# Tuning a nanobody against an acyl carrier protein

The starting design is a nanobody (VHH) with no settled position on its target, an acyl carrier protein from Alphaproteobacteria. Every structure and binding effect described here is computed rather than measured.

Target sequence: MTEAEIIDRIEALVRDELDDDAISIQRSTRAVDVPGWDSLAHVRIVVAIERAFGVRFPMSAIGDVRDVGGLVDLIRRTA

Starting nanobody: QVQLQESGGGLVQPGGSLRLSCAASGTITGLYRAGWYRQAPGKERELVASIRSSGRTKYAESVEGRFTISRDNVKNTLYLQMNSLKPEDTAMYYCRDDFDRSWGQGTQVTVSS

Predicted starting complex, target first:
Amino acid sequence: MTEAEIIDRIEALVRDELDDDAISIQRSTRAVDVPGWDSLAHVRIVVAIERAFGVRFPMSAIGDVRDVGGLVDLIRRTA
Amino acid sequence: QVQLQESGGGLVQPGGSLRLSCAASGTITGLYRAGWYRQAPGKERELVASIRSSGRTKYAESVEGRFTISRDNVKNTLYLQMNSLKPEDTAMYYCRDDFDRSWGQGTQVTVSS
């Protein structure tokens, strides 16, 4: 999958998890920039990504992700 | 990639009921936002009902109170219970997984006396 395809899929997961179909994301998007993406939501979103992409992230990686680009890189590295 | 198979359509009289099923298979499940859409001849495909991973549902105004969307995460199956069917409900019904962006083949529902 291309980065753009991965971001598109992450966007769908975030919209579902936060119950907000108006959310747009890009590589530079940070969780603090997205309404409702708090620390609890972050864990849920990461778990949703693991399940959807068939990957398992190290526990430390969950807390270290700073933006959507970090999620993309983590998915590609772990896949 | 998810593969979707709709079933449960048919011919029914006005006021009747049908239950549609959508079996999801492949590498992921229908655990994300999923929905039922319908398309009558010469019309655009329209959302009928959707369900989020949380279980929250939304319905088109024309079907609210008559249709119920539900999901069985163990069987990886999406359902649409259709009660009090009307001739204007006649359409091809499709399920869709919002994550995978895929459509099923559709199942025909025809409401006619």
């Amino acid at each position: 999958m291309t980065e753009a395809e991965i971001i598109d899929r992450i966007e769908a997961l975030v919209r579902d998890e936060l119950d907000d179909d108006a959310i747009s994301i890009q590589r530079s998007t940070r969780a603090v920039d997205v309404p409702g993406w708090d620390s609890l939501a972050h864990v849920r979103i990461v778990v949703a990504i693991e399940r959807a992409f068939g990957v398992r992230f190290p526990m430390s990686a969950i807390g270290d992700v700073r933006d959507v680009g970090g999620l993309v890189d983590l998915i590609r590295r772990t896949a | 990639q998810v593969q979707l198979q709709e079933s449960g359509g048919g011919l029914v009289q006005p006021g009747g009921s049908l239950r549609l099923s959508c079996a999801a298979s492949g590498t992921i499940t229908g655990l994300y936002r999923a929905g039922w859409y319908r398309q009558a001849p010469g019309k655009e495909r329209e959302l009928v009902a959707s369900i989020r991973s949380s279980g929250r549902t939304k319905y088109a105004e024309s079907v609210e109170g008559r249709f119920t969307i539900s999901r069985d995460n163990v069987k990886n199956t999406l359902y649409l219970q259709m009660n009090s069917l009307k001739p204007e409900d006649t359409a091809m019904y499709y399920c869709r997984d919002d994550f995978d962006r895929s459509w099923g083949q559709g199942t025909q529902v025809t409401v006619s006396s």

Residues are numbered sequentially along each chain, not by an antibody scheme. Each variant carries one swap in the nanobody and is compared with the baseline, the best design so far.

## 1. I28D

What happens when a hydrophobic CDR1 residue becomes an acid? With the baseline unplaced, I28 has no known partner. Predicted binding is weaker, and the swap is dropped. The variant cannot be placed reliably either, so contacts offer no explanation.

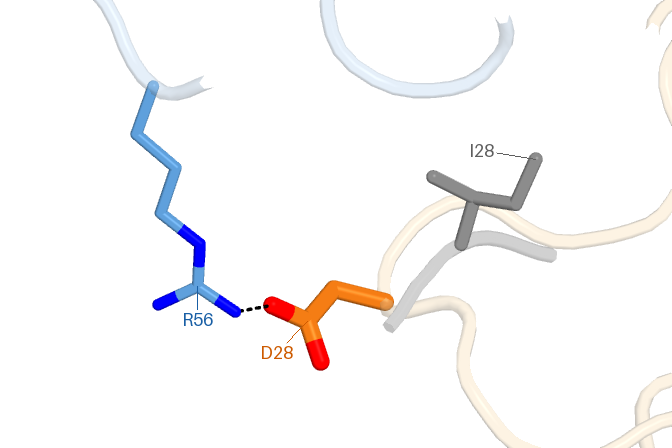
I28D near target R56, with the old binder laid onto the new pose, the old side chain gray, the new one orange and target residues blue. In every panel, a dashed line is a polar contact in that particular model; the text counts only contacts that most of the models share.

## 2. S53A

Does S53 in CDR2, whose contacts are also unknown, need its hydroxyl? Removing it is predicted to be harmful. The pose stays uncertain, but alanine differs so little from serine that the hydroxyl itself may matter.

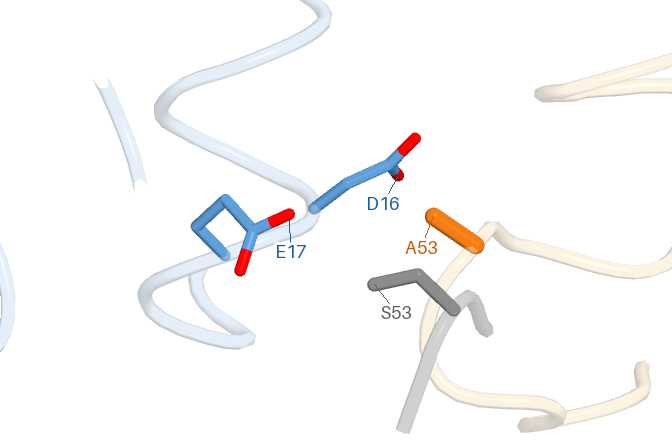
S53A with target D16 and E17.

## 3. Y32F

What about the hydroxyl of Y32 in CDR1, another residue without an assigned partner? Predicted binding is essentially unchanged, and the baseline keeps tyrosine. The nanobody remains unsettled, so this only suggests that the hydroxyl adds little here.

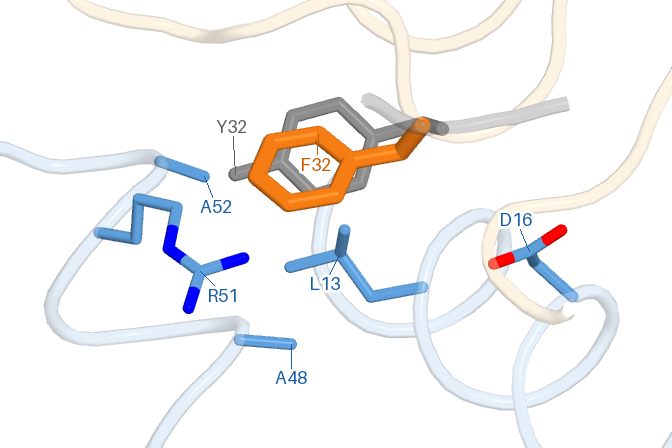
Y32F with target L13, D16, A48, R51 and A52.

## 4. S53L

How does leucine fare in place of the small, polar S53? Predicted affinity is lower, and no dependable pose emerges. A larger hydrocarbon apparently cannot make up for the missing hydroxyl.

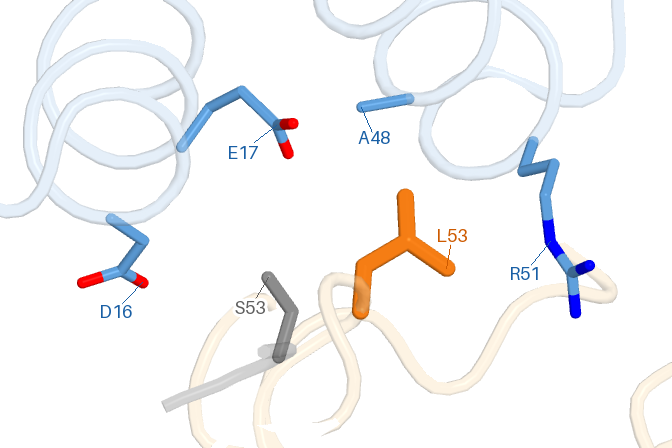
S53L with target D16, E17, A48 and R51.

## 5. S53V

Does valine, shorter than leucine and branched close to the backbone, suit the same position? Predicted binding is reduced, with the placement still in doubt. Like alanine and leucine, valine has no side-chain group that can form a hydrogen bond.

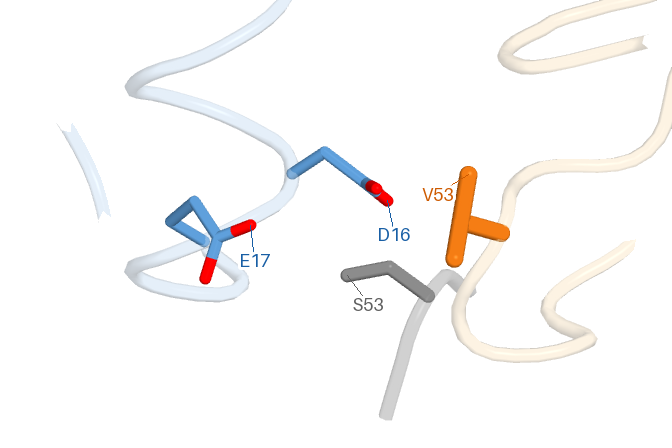
S53V with target D16 and E17.

## 6. S53F

What does an aromatic ring do in place of S53? This swap is predicted to be harmful, and the nanobody again finds no clear site. Nonpolar side chains from small to large all trail serine, which points to polarity more than size.

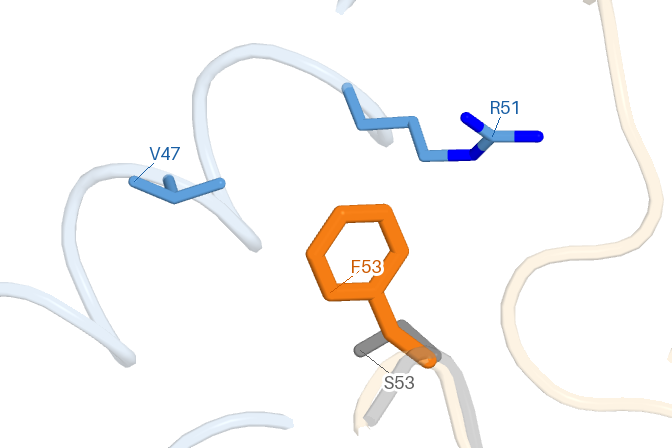
S53F near target V47 and R51, with the old binder laid onto the new pose.

## 7. F99H

How does the smaller, more polar ring of histidine compare with F99 in CDR3, which has no defined contacts so far? Predicted binding is weaker, so phenylalanine stays. Its hydrophobic surface may be useful, though the uncertain pose cannot confirm that.

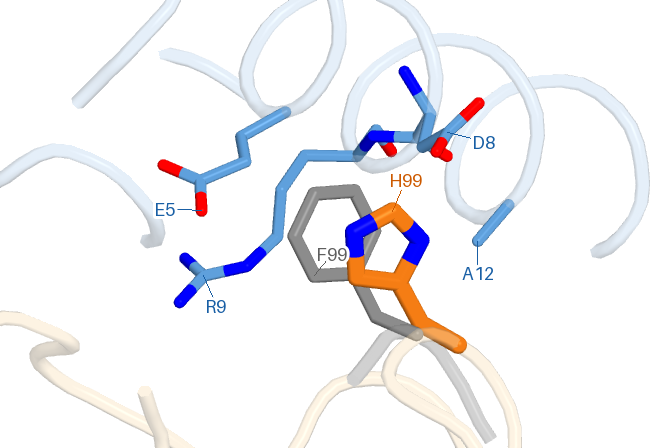
F99H near target E5, D8, R9 and A12, with the old binder laid onto the new pose.

## 8. D100F

What follows when the neighboring acid D100, likewise without a known partner, becomes aromatic? Predicted binding is far stronger, and D100F enters the baseline. The nanobody now settles against the target's helices and an adjoining acidic loop.

F100 itself only grazes target R9, too little to explain the gain. Removing a negative charge may ease the approach to an acid-rich surface, or the swap may favor a CDR3 shape that presents F99 well.

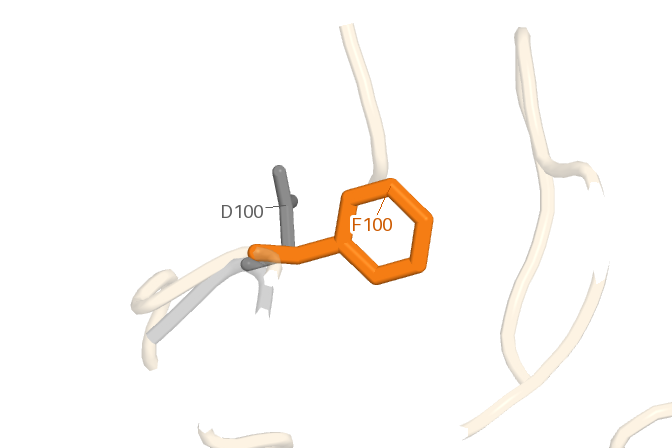
D100F, with no target residue close enough to be drawn.

## 9. Y32W

In the settled pose, the nanobody's Y32 rests against target L13 and A52. What does the larger ring of tryptophan do there? Predicted affinity is much lower, and the swap is rejected. The defined pose disappears, perhaps because the interface, as arranged in this baseline, cannot accommodate the extra bulk.

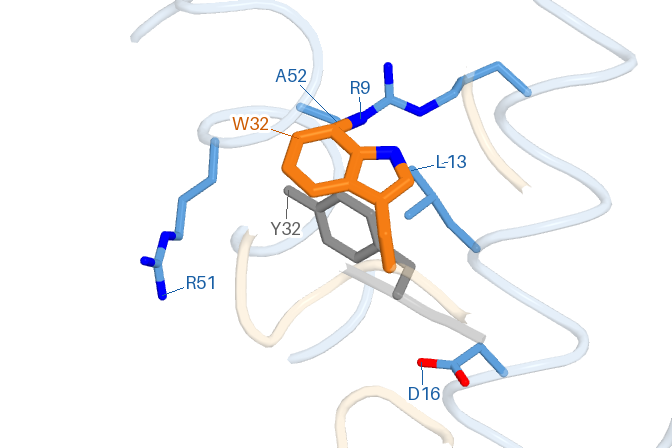
Y32W with target R9, L13, D16, R51 and A52.

## 10. R52Q

R52 in CDR2 forms salt bridges with target D16, D19 and D21, lies against D16 and D19, and hydrogen-bonds to the backbone of target R15. Can neutral glutamine take its place? Predicted binding is sharply reduced, so arginine stays.

Q52 touches D19 and hydrogen-bonds to the backbone of D16, but the salt bridges are gone. This cluster of target acids appears to need a positive partner.

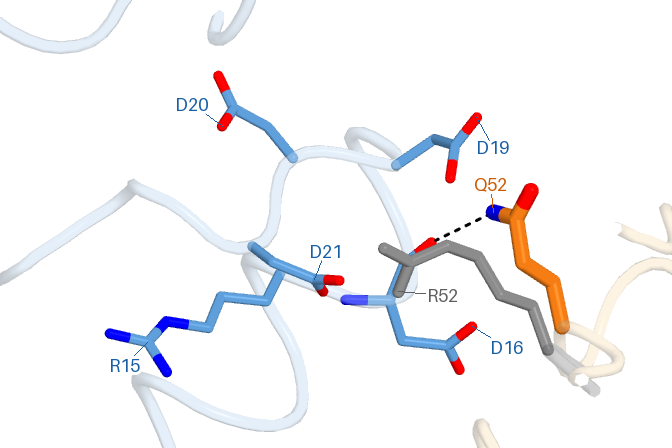
R52Q with target R15, D16, D19, D20 and D21.

## 11. S53Q

The nanobody's S53 now hydrogen-bonds to target D16 through both its backbone and its side chain. Can a longer polar residue do the same job? The swap is predicted to be very harmful, and the nanobody loses its clear placement.

Polarity alone seems insufficient. Taken with the nonpolar swaps, this suggests that position 53 needs a hydrogen-bonding group held close to the backbone.

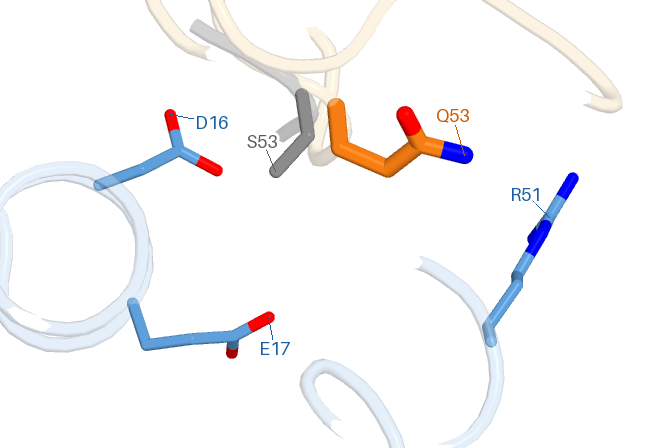
S53Q with target D16, E17 and R51.

## 12. R33T

R33 in CDR1 lies against target D16 and D21 and forms a salt bridge with D21. What comes of trading it for a short, neutral threonine? Predicted binding is improved, and R33T joins D100F in the baseline.

T33 sits against D16 and hydrogen-bonds to it through both backbone and side chain. Elsewhere, the nanobody's R101 gains contact with target D8, while its R52 gives up D16 and the backbone of R15. Short, well-aimed hydrogen bonds probably serve D16 better than a pair of long arginines crowding around it.

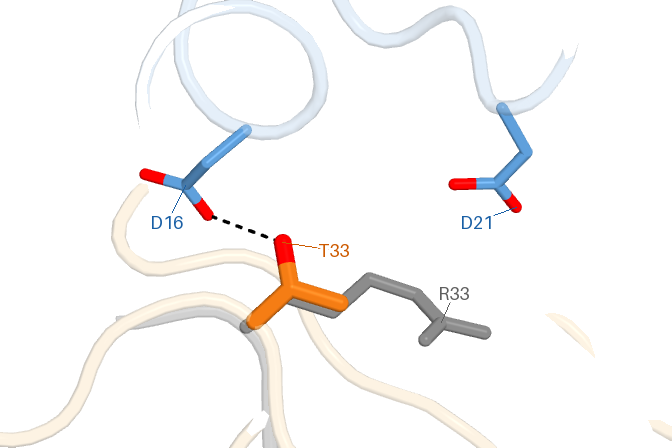
R33T with target D16 and D21.

## 13. T33Y

Tyrosine also carries a hydroxyl, so can it stand in for T33 and its hydrogen bonds to target D16? Predicted binding is far weaker, and threonine stays. No reliable pose remains. The ring probably carries the hydroxyl too far out and takes up space that D16 needs.

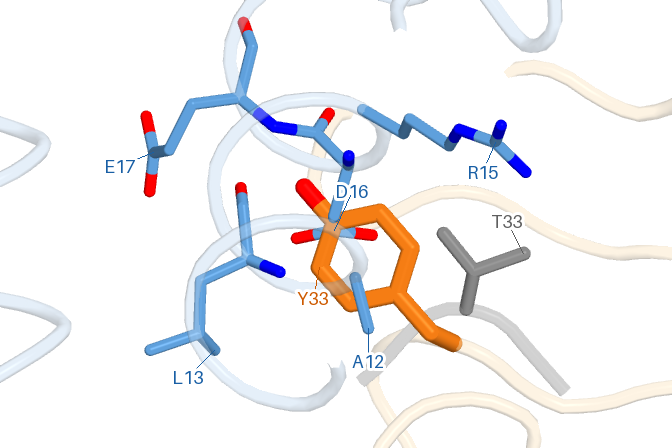
T33Y near target A12, L13, R15, D16 and E17, with the variant laid onto the earlier design's pose.

## 14. T29W

T29 in CDR1 touches target R51, hydrogen-bonds to it through its own backbone, and also bonds to the backbone of target A52. How does tryptophan fare at this helix end? Predicted affinity is lower, and the swap is set aside.

W29 makes no lasting contact with the target, although the nanobody's R52 touches D16 again. The likely cost is the loss of threonine's close polar contacts, with no packing from the ring in return.

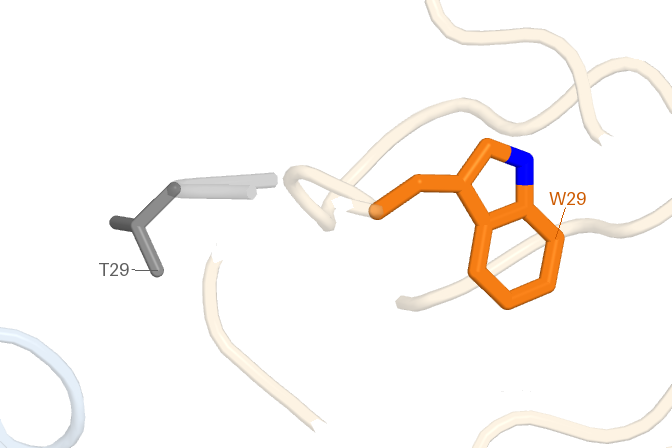
T29W, with the old binder laid onto the new pose and no target residue close enough to be drawn.

## 15. Y32W

The nanobody's Y32 still rests against target L13 and A52, but its neighbor is now T33. What does tryptophan do in this setting? The swap is predicted to be helpful, and Y32W is carried forward with R33T and D100F.

W32 keeps L13 and A52 and extends to target A48 and R51, covering more of the helical surface. The same swap was strongly disfavored in variant 9, and the two backgrounds differ only by R33T. The smaller neighbor, or its grip on D16, plausibly lets the larger ring settle.

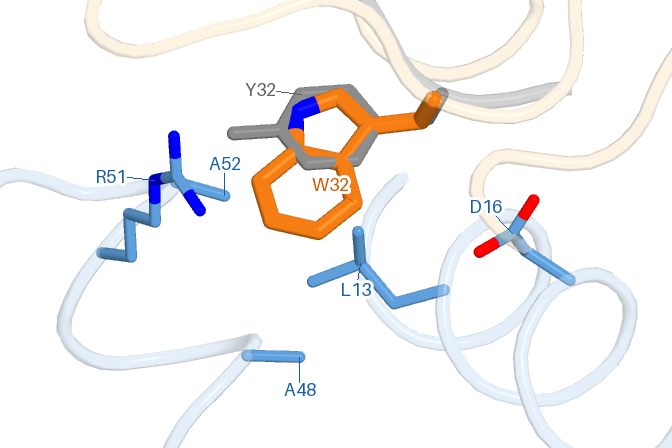
Y32W with target L13, D16, A48, R51 and A52.

## 16. F99W

The nanobody's F99 nestles against target R9, L13, A52 and F53. What does tryptophan do at this aromatic position? Predicted binding is greatly reduced, so phenylalanine remains.

W99 keeps the same partners and adds a backbone hydrogen bond to R9. The nanobody's R101 gains a hydrogen bond to the backbone of target D8, but also comes close to the positively charged R9. That repulsion, or strain from the larger ring, may outweigh the added bonds.

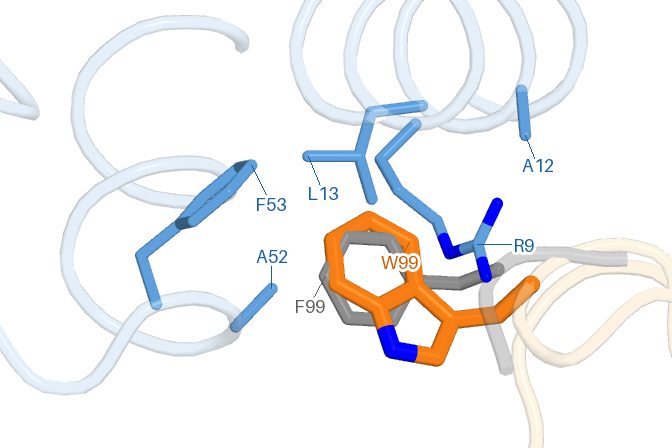
F99W with target R9, A12, L13, A52 and F53.

## The resulting design

The best design is variant 15, which carries Y32W+R33T+D100F. Its predicted binding is far stronger than that of the starting nanobody, and its interface is modelled with confidence.

Final nanobody: QVQLQESGGGLVQPGGSLRLSCAASGTITGLWTAGWYRQAPGKERELVASIRSSGRTKYAESVEGRFTISRDNVKNTLYLQMNSLKPEDTAMYYCRDDFFRSWGQGTQVTVSS

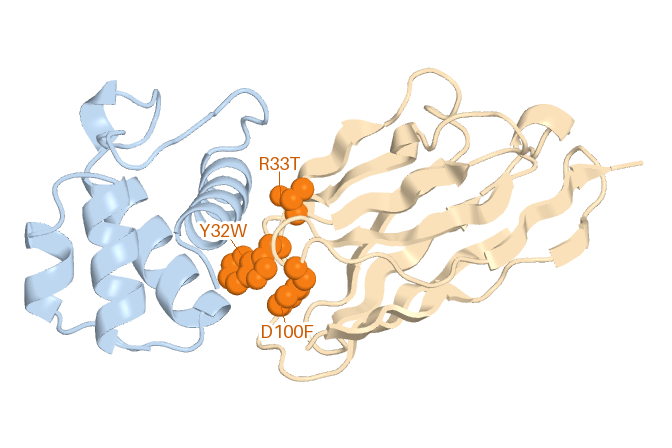
The whole final complex, with the target pale blue, the binder pale orange and the side chains that differ from the start as orange spheres.

## What this target wants from a binder

The predictions favor aromatic cover for the target's helical patch around L13, A48, A52 and F53. Nanobody position 99 does best with phenylalanine, ahead of histidine or tryptophan. Position 32 prefers tryptophan when threonine occupies 33, but tyrosine when arginine does. At position 100, phenylalanine is much preferred to aspartate despite making little contact.

Target D16 is best served by short hydroxyl residues, the nanobody's T33 and S53, which bond to it through both backbone and side chain. The nanobody's T29 adds a hydrogen bond to the backbone of target R51.

The target's acidic loop favors positive charge. The nanobody's R52 forms salt bridges with target D19 and D21. Its K58 also pairs with D21, its R56 touches D19, and its R101 touches D8 on the target's helix, though none of these three is tested by a swap.

The predictions argue against neutralizing nanobody position 52, placing bulk at 29 or 33, using nonpolar or longer side chains at 53, and putting aspartate at 28 or 100. Bringing positive charge close to target R9 may also be costly.